# Designing an antibody against an ABM domain protein

The target is an ABM domain-containing protein from the Terrabacteria group of bacteria. The site spans a helical surface and the neighbouring strand and loops near its C-terminus. The binder is an antibody Fv.

Target sequence: MQNGLTVELVTFKLNEGADEAAFLQAADAVMADTRQLPGYVRRELLKGDDGQWIDVVHWRSRADALAAAELFNTLPSAQAFGSFLDFTSLTMLHPVQALVWDN

Starting design: VH: EVQLVESGGGLVQPGGSLRLSCAASGFTFFSYQMNWVRQAPGKGLEWVGFINNKLFNYTTEYSTSVKGRFTISRDNSKNTLYLQMNSLRAEDTAVYYCARVLLSFEIDFWGQGTLVTVSS VL: DIQMTQSPSSLSASVGDRVTITCRASSSVYNVHWYQQKPGKAPKLLIYDTSSLQSGVPSRFSGSGSGTDYTLTISSLQPEDFATYYCQQGSNRQTTFGQGTKLEIK

Predicted complex (target, then binder):
């Protein structure tokens, strides 16, 4: 049986007054770099209720997510993306998929 | 090999100041959140505060017991973490540990600690 | 702020015993981490993310729990396991340790 993917689950609000269109452009820009990182599988950026955003990244393993986090700090695109986030609102988890259903 | 080496501990009078340093090597220092954790003699571990990584703009958070008196900073060009301690009190007497923090806020590497004694 | 309360505060046991230490959070947390500390030494990470073994940690150590209640278990106590154990939770705003559980040889 194959081990499930590690899911990076980050929730946050944007800084007060942040331009949502500019934020989405920054998110798109960071994806060109993110998809090149070892172990990257998939990403979804979700807009929730009450200004809440949810960023979901699937990694092949926790080790891949850790290595990616280290490399992310070297990427200007990631720093630009991060500049929109209200860090006081941020939560971050790395659960592992227990069961997966496709289609 | 990851290494964290604290220095700067010593004897200081109440109301005094002291700056601790932590030399980091063997990893990309600016990519990691770093903690200070202290342990009074014969007591448990107490979180002092953290300074975040480059991605999170090196923001800081402090325990209520030290907020306003202690300041965490880092010099990424020297791979060095600092703790500036002001208005020291007897209850600040402890071994101070430098610590590296991972994705779930666990600490995977600790320094050996440096002793601060606040005594008149 | 989330408070972490360990039980028991101290425990006497013999080599070969099964030992269980609990950690209770004042409100729900997602994960708890466990540390071992021997006298005069820095703490060492044993378990991260509630149940994952840190590299180099013997398989006799295990962790479990969810919500507010978390457990560290040593299945067959060895002479080198006599130490103080701490649980910890962390977030983007704070980190909190339990008060510790001292495990002594009987």
């Amino acid at each position: 049986m194959q081990n499930g993917l590690t899911v990076e689950l980050v929730t946050f609000k944007l800084n007060e007054g942040a331009d949502e269109a500019a934020f989405l452009q920054a998110a798109d820009a960071v994806m060109a770099d993110t998809r090149q990182l070892p172990g990257y599988v998939r990403r979804e950026l979700l807009k929730g209720d009450d200004g809440q955003w949810i960023d979901v990244v699937h990694w092949r393993s926790r080790a891949d997510a850790l290595a990616a986090a280290e490399l992310f700090n070297t990427l200007p695109s990631a720093q630009a993306f991060g500049s929109f986030l209200d860090f006081t609102s941020l939560t971050m988890l790395h659960p592992v998929q227990a069961l997966v259903w496709d289609n | 090999e990851v290494q964290l080496v604290e220095s700067g501990g010593g004897l200081v009078q109440p109301g005094g100041s002291l700056r601790l340093s932590c030399a980091a090597s063997g990893f990309t220092f600016f990519s990691y959140q770093m903690n200070w954790v202290r342990q009074a003699p014969g007591k448990g571990l107490e979180w002092v505060g953290f300074i975040n990584n480059k991605l999170f703009n090196y923001t800081t958070e402090y325990s209520t017991s030290v907020k306003g008196r202690f300041t965490i900073s880092r010099d990424n060009s020297k791979n060095t973490l600092y703790l500036q301690m002001n208005s020291l009190r007897a209850e600040d007497t402890a071994v101070y540990y430098c610590a590296r923090v991972l994705l779930s806020f666990e600490i995977d590497f600790w320094g050996q600690g440096t002793l601060v004694t606040v005594s008149s | 702020d989330i408070q972490m309360t360990q039980s028991p505060s101290s425990l006497s046991a013999s080599v070969g015993d099964r030992v269980t230490i609990t950690c209770r959070a004042s409100s729900s947390v997602y994960n708890v981490h466990w540390y071992q500390q021997k006298p005069g030494k820095a703490p060492k990470l044993l378990i991260y993310d509630t149940s994952s073994l840190q590299s180099g940690v013997p398989s006799r150590f295990s962790g479990s729990g969810s919500g507010t209640d978390y457990t560290l278990t040593i299945s067959s106590l060895q002479p080198e396991d006599f130490a103080t154990y701490y649980c910890q939770q962390g977030s983007n705003r704070q980190t909190t340790f339990g008060q510790g559980t001292k495990l002594e040889i009987k």

All structures and outcomes here come from a structural model and have not been verified by experiment.

Numbering runs sequentially along each chain rather than following an antibody scheme. Antibody residues are marked heavy or light, and unmarked residues are the target's. Each design is compared with the baseline, the best design up to that point.

## Design 1

What does heavy S104->N do in CDR-H3?

Prediction: The modelled interaction gets stronger. Serine only grazes target R62, whereas asparagine hydrogen-bonds to the backbone and side chain of target H94. Its longer amide probably reaches partners that the hydroxyl cannot. This design becomes the baseline.

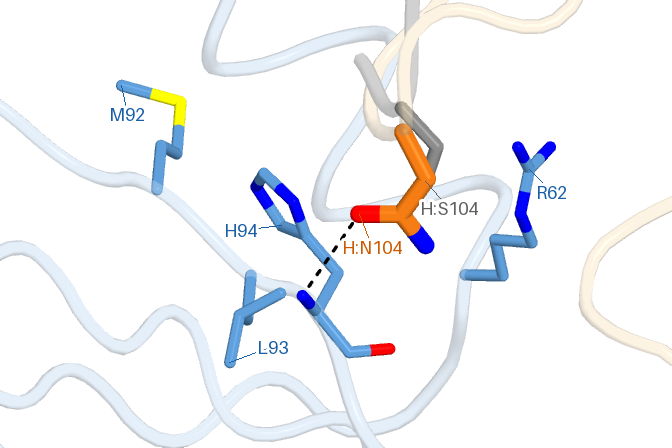
Heavy S104->N near target R62, M92, L93 and H94, with the old side chain gray, the new one orange and target residues blue. In every panel, a dashed line is a polar contact in that particular model; the text follows the consensus of the predictions, so the two can differ.

## Design 2

How does the framework change light Y48->K fare?

Prediction: It comes out far behind in the prediction and is dropped. The tyrosine rests against target R62. Lysine removes that aromatic surface and may repel the arginine, but the model cannot place this variant reliably, so its contacts are unknown.

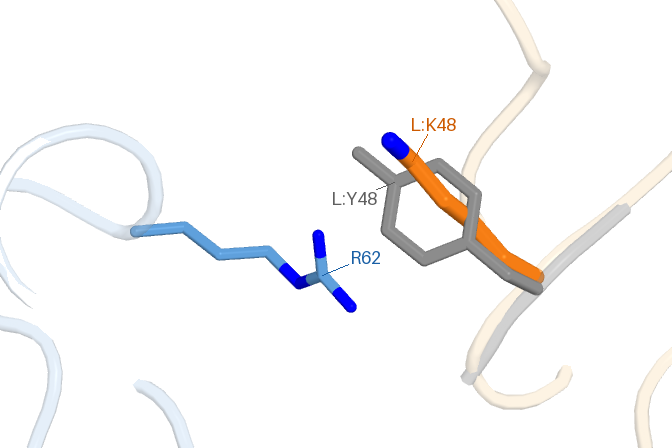
Light Y48->K beside target R62, with the variant overlaid on the earlier design's pose.

## Design 3

What follows from heavy L102->I in CDR-H3?

Prediction: Predicted affinity is about the same, and the baseline stays. Leucine brushes target R62 and L66, while isoleucine settles against L66. Elsewhere, heavy N104 gains packing with H94 and heavy K54 loses it with N73. These similar hydrophobic residues seem interchangeable here.

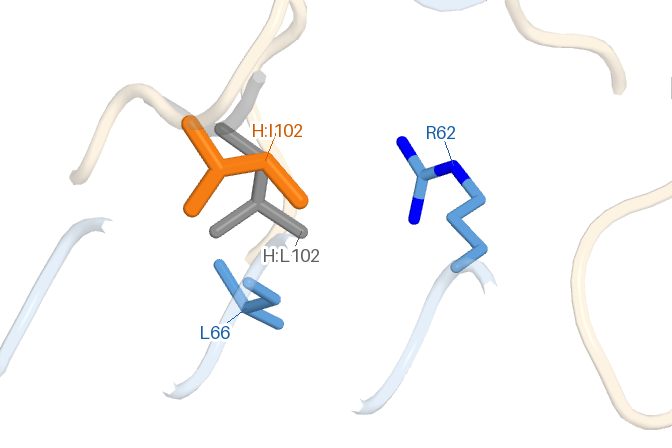
Heavy L102->I with target R62 and L66.

## Design 4

What happens with heavy N53->S + heavy N104->S + light N31->E, in CDR-H2, CDR-H3 and CDR-L1?

Prediction: The combination is predicted to bind worse and is not kept. Heavy S53 replaces packing against target N73 with a hydrogen bond, and heavy N57 gains contact with F87. Heavy S104 bonds to R62 instead of H94. Light position 31 has no lasting target contact with either residue. Losing the H94 bonds is a plausible cause, given design 1, but the changes are not separated here.

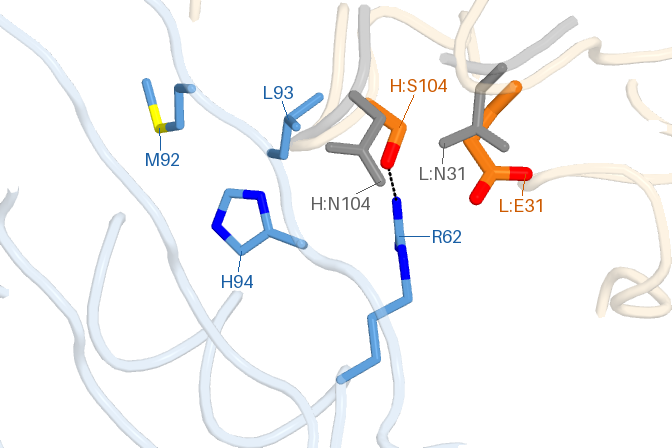
Heavy N104->S + light N31->E, with target R62, M92, L93 and H94.

## Design 5

How does heavy S31->A + heavy N57->R + light N92->F perform, across CDR-H1, CDR-H2 and CDR-L3?

Prediction: Predicted affinity is higher, and all three changes enter the baseline. Heavy A31 gives up serine's hydrogen bond to the target E70 backbone but still nestles against E70 and N73. Heavy R57 reaches F87, where asparagine had no consistent contact. Light F92 trades backbone hydrogen bonds with F87 and L90 for packing against L90. Better coverage of this hydrophobic patch may help, though no single change can take the credit.

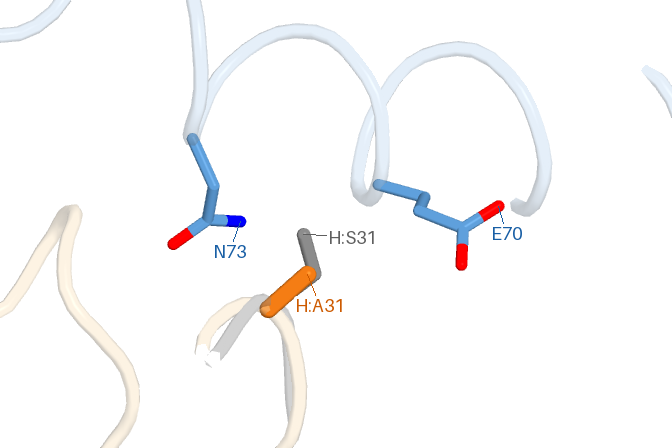
Heavy S31->A with target E70 and N73.

## Design 6

What is the effect of heavy N53->Y in CDR-H2?

Prediction: The modelled interaction gets much weaker, so asparagine stays. It fits against target N73, whereas tyrosine only skims N73 and M92. Heavy T28 also loses E70, although light R93 gains a hydrogen bond to the T88 backbone. The ring may be too bulky, shifting how the antibody sits.

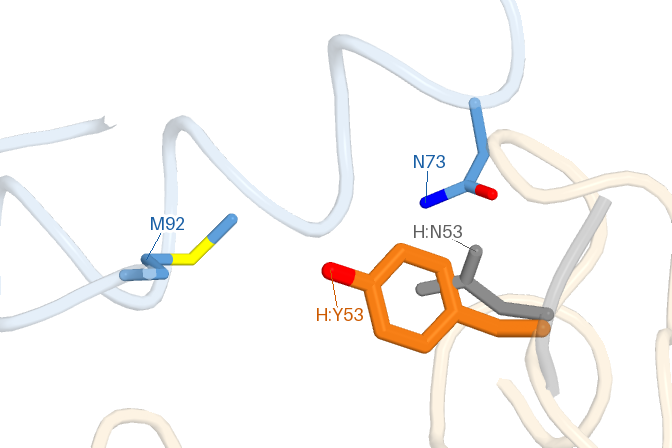
Heavy N53->Y with target N73 and M92.

## Design 7

Where does heavy L103->Q, in CDR-H3, leave the design?

Prediction: It comes out behind in the prediction and is set aside. Leucine lies against target R62, A65, L66 and H94. Glutamine keeps L66 and H94 and hydrogen-bonds to the latter, but heavy N104 loses its bond to the H94 backbone. A polar amide probably suits the nonpolar surface of A65 and L66 less well.

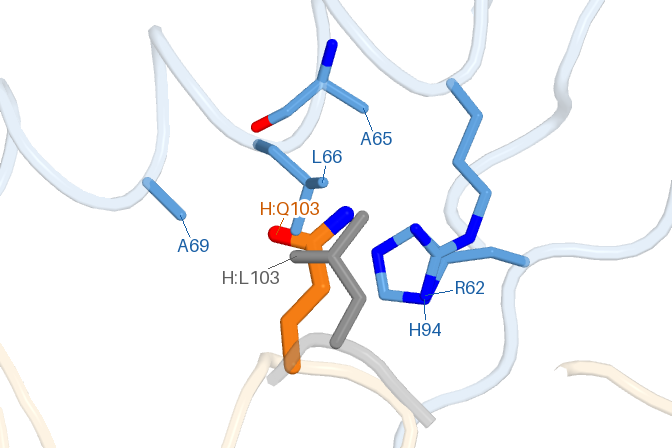
Heavy L103->Q with target R62, A65, L66, A69 and H94.

## Design 8

What comes of heavy A31->S + heavy N104->S + light F92->N, which restores starting residues in three CDRs?

Prediction: Predicted affinity is lower, and the baseline holds. Heavy S31 hydrogen-bonds to the target E70 backbone and, through its own backbone, to N73. Light N92 touches F87 and swaps packing against L90 for a bond to its backbone. Heavy S104 loses the H94 bonds and merely grazes R62. That loss again could matter, but its share is unknown.

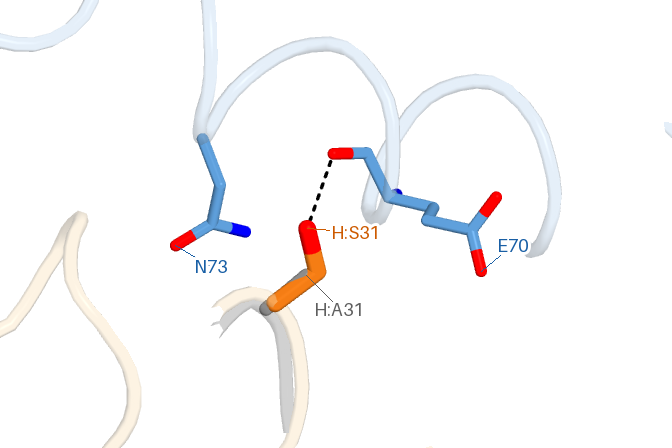
Heavy A31->S with target E70 and N73.

## Design 9

How does heavy L103->P fare in CDR-H3?

Prediction: The two designs finish about level in the prediction, so leucine stays. Of leucine's partners, proline keeps only target L66. Heavy F56 loses L90 and M92, and heavy N104 loses its H94 backbone bond, while light Y30 gains T91 and light R93 gains T88. Those gains may compensate, and proline, unlike glutamine, keeps the position nonpolar.

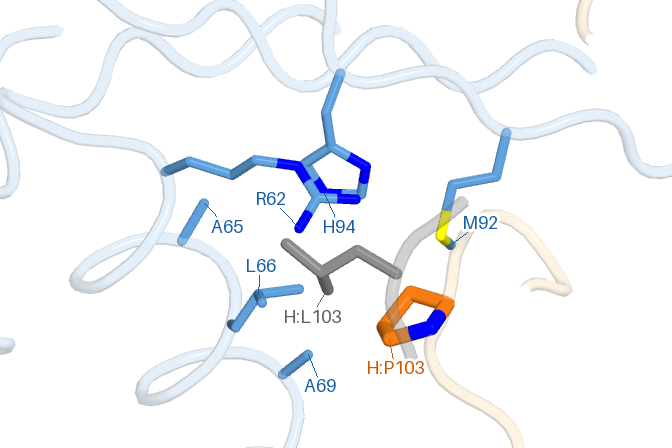
Heavy L103->P with target R62, A65, L66, A69, M92 and H94.

## Design 10

What does heavy I107->F do in CDR-H3?

Prediction: This design is predicted to bind better and becomes the baseline. Neither residue makes a lasting contact with the target. Light F92 gains packing against F87, while heavy F56 loses L90. The contacts do not explain the result, though the ring might support the loop from within the antibody.

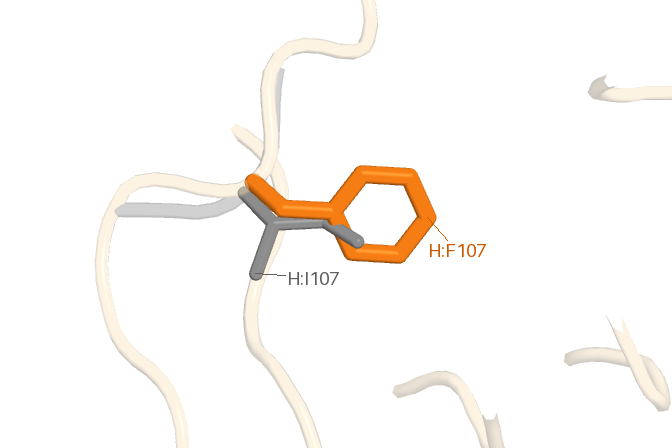
Heavy I107->F, with no target residue close enough to be drawn.

## Design 11

What is the outcome of heavy L102->K in CDR-H3?

Prediction: Predicted affinity is far lower, and the change is discarded. Leucine touches target L66, whereas lysine brings a positive charge close to R62. Heavy F56 regains L90, but light F92 loses F87. Repulsion from the arginine is the likely cause.

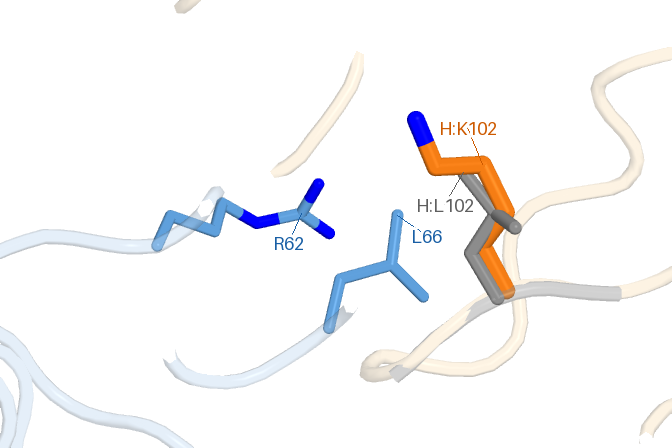
Heavy L102->K with target R62 and L66.

## Design 12

What happens with heavy L103->H in CDR-H3?

Prediction: The design is predicted to bind much worse, so leucine remains. Histidine keeps target L66 and H94 but loses A65, and a side-chain hydrogen bond to H94 replaces the one from leucine's backbone. Heavy N104 loses its H94 backbone bond, heavy T28 loses E70 and light F92 loses F87. As with glutamine, a polar group seems to fit poorly, and the rigid ring may add strain.

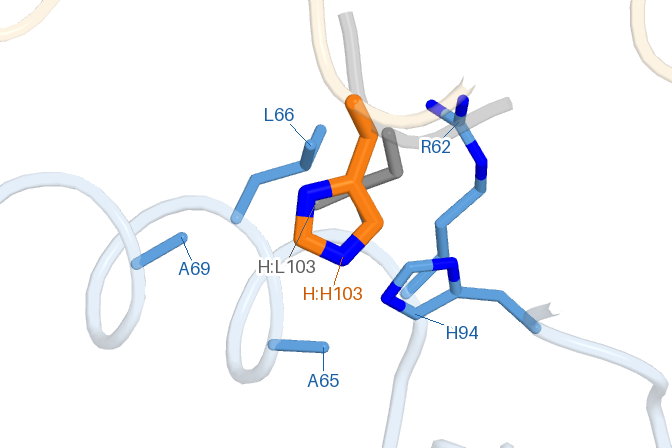
Heavy L103->H with target R62, A65, L66, A69 and H94.

## Design 13

How does heavy Y32->R + heavy L103->D + light R93->M perform, in CDR-H1, CDR-H3 and CDR-L3?

Prediction: It falls far behind in the prediction, and none of the changes is kept. Heavy R32 forms a salt bridge with target E70 in place of tyrosine's hydrogen bond and packing. Heavy D103 touches L66 and M92 but loses A65 and H94. Light M93 contacts T88, as arginine does. Aspartate on a nonpolar surface is a reasonable suspect, given designs 7 and 12, but its effect is not isolated.

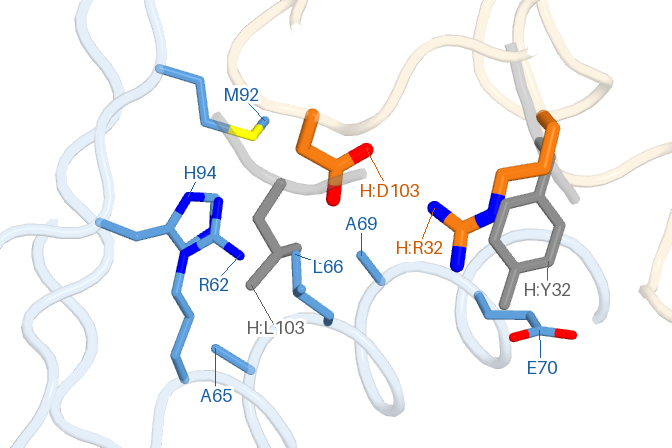
Heavy L103->D + heavy Y32->R, with target R62, A65, L66, A69, E70, M92 and H94.

## Design 14

What follows from heavy R57->S in CDR-H2?

Prediction: The modelled interaction is essentially unchanged, and arginine stays. In this baseline it hydrogen-bonds to the target Q79 backbone and lies along S83 and F87, while serine only brushes F87. Those contacts apparently add little, perhaps because fixing a long, flexible side chain in place has its own cost.

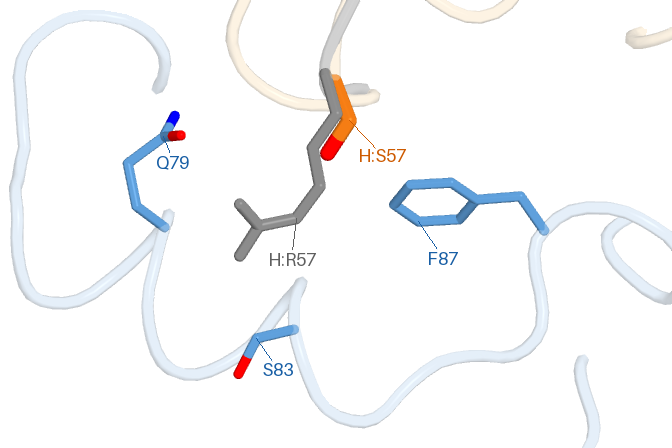
Heavy R57->S with target Q79, S83 and F87.

## Design 15

What is the effect of heavy L102->S in CDR-H3?

Prediction: The design is predicted to bind about equally well, and the baseline stands. Serine reduces leucine's packing with target L66 to a light touch on L66 and R62, while heavy L103 gains R62. Together with isoleucine and lysine, this suggests that avoiding positive charge matters more here than hydrophobic bulk.

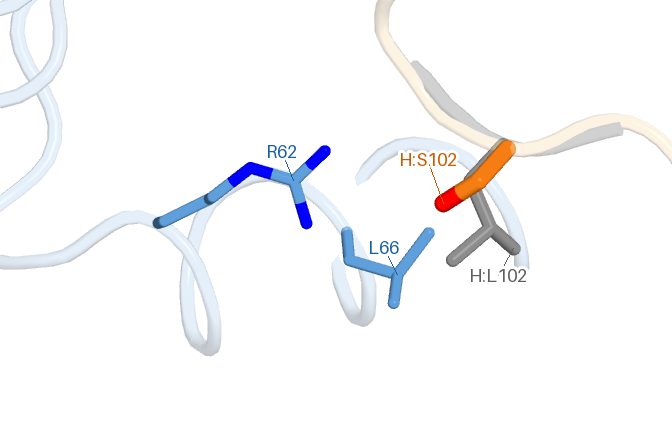
Heavy L102->S with target R62 and L66.

## Design 16

How does heavy F105->L fare in CDR-H3?

Prediction: The modelled interaction gets weaker, so phenylalanine is retained. Its ring meets target M92, which leucine fails to hold. Heavy R57 also loses S83, heavy L103 loses its backbone bond to H94, and light F92 loses F87. The larger ring probably both reaches the methionine and braces the neighbouring loops.

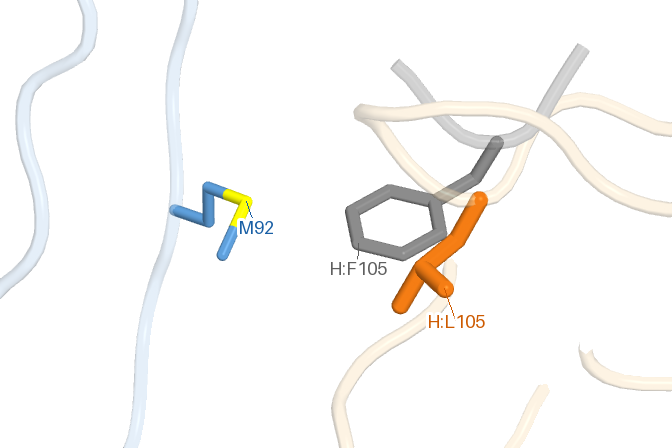
Heavy F105->L with target M92.

## What this target wants from a binder

Design 10 is the best overall, carrying heavy S31->A + heavy N57->R + heavy S104->N + heavy I107->F + light N92->F. Its predicted affinity is far higher than the starting design's, and the model is confident about its interface.

Final design: VH: EVQLVESGGGLVQPGGSLRLSCAASGFTFFAYQMNWVRQAPGKGLEWVGFINNKLFRYTTEYSTSVKGRFTISRDNSKNTLYLQMNSLRAEDTAVYYCARVLLNFEFDFWGQGTLVTVSS VL: DIQMTQSPSSLSASVGDRVTITCRASSSVYNVHWYQQKPGKAPKLLIYDTSSLQSGVPSRFSGSGSGTDYTLTISSLQPEDFATYYCQQGSFRQTTFGQGTKLEIK

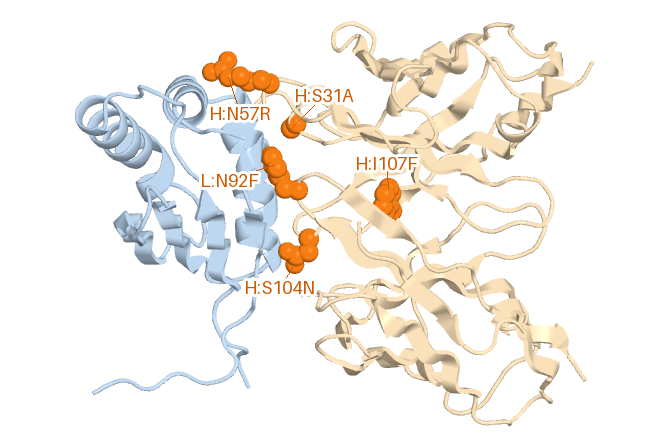
The final complex, with the target pale blue, the binder pale orange and side chains that differ from the start as orange spheres.

The predictions favor a CDR-H3 with a nonpolar residue at heavy 103 against target L66, asparagine at heavy 104 bonding to H94, and phenylalanine at heavy 105 against M92. They also favor phenylalanine at heavy 107, away from the target. Heavy F56 and light F92 cover the hydrophobic patch of F87, L90 and M92, though neither is tested alone.

Around target R62, the favored design keeps light Y48 and the untested salt bridges from heavy E106 and light D49. Along the helix, heavy Y32 hydrogen-bonds to E70, while compact heavy N53 and the CDR-H2 backbone meet N73. Heavy 57 and heavy 102 both tolerate serine.

The predictions argue against positive charge near R62 at heavy 102 or light 48, a bulky ring at heavy 53, and polar side chains at heavy 103, even those that form a new hydrogen bond.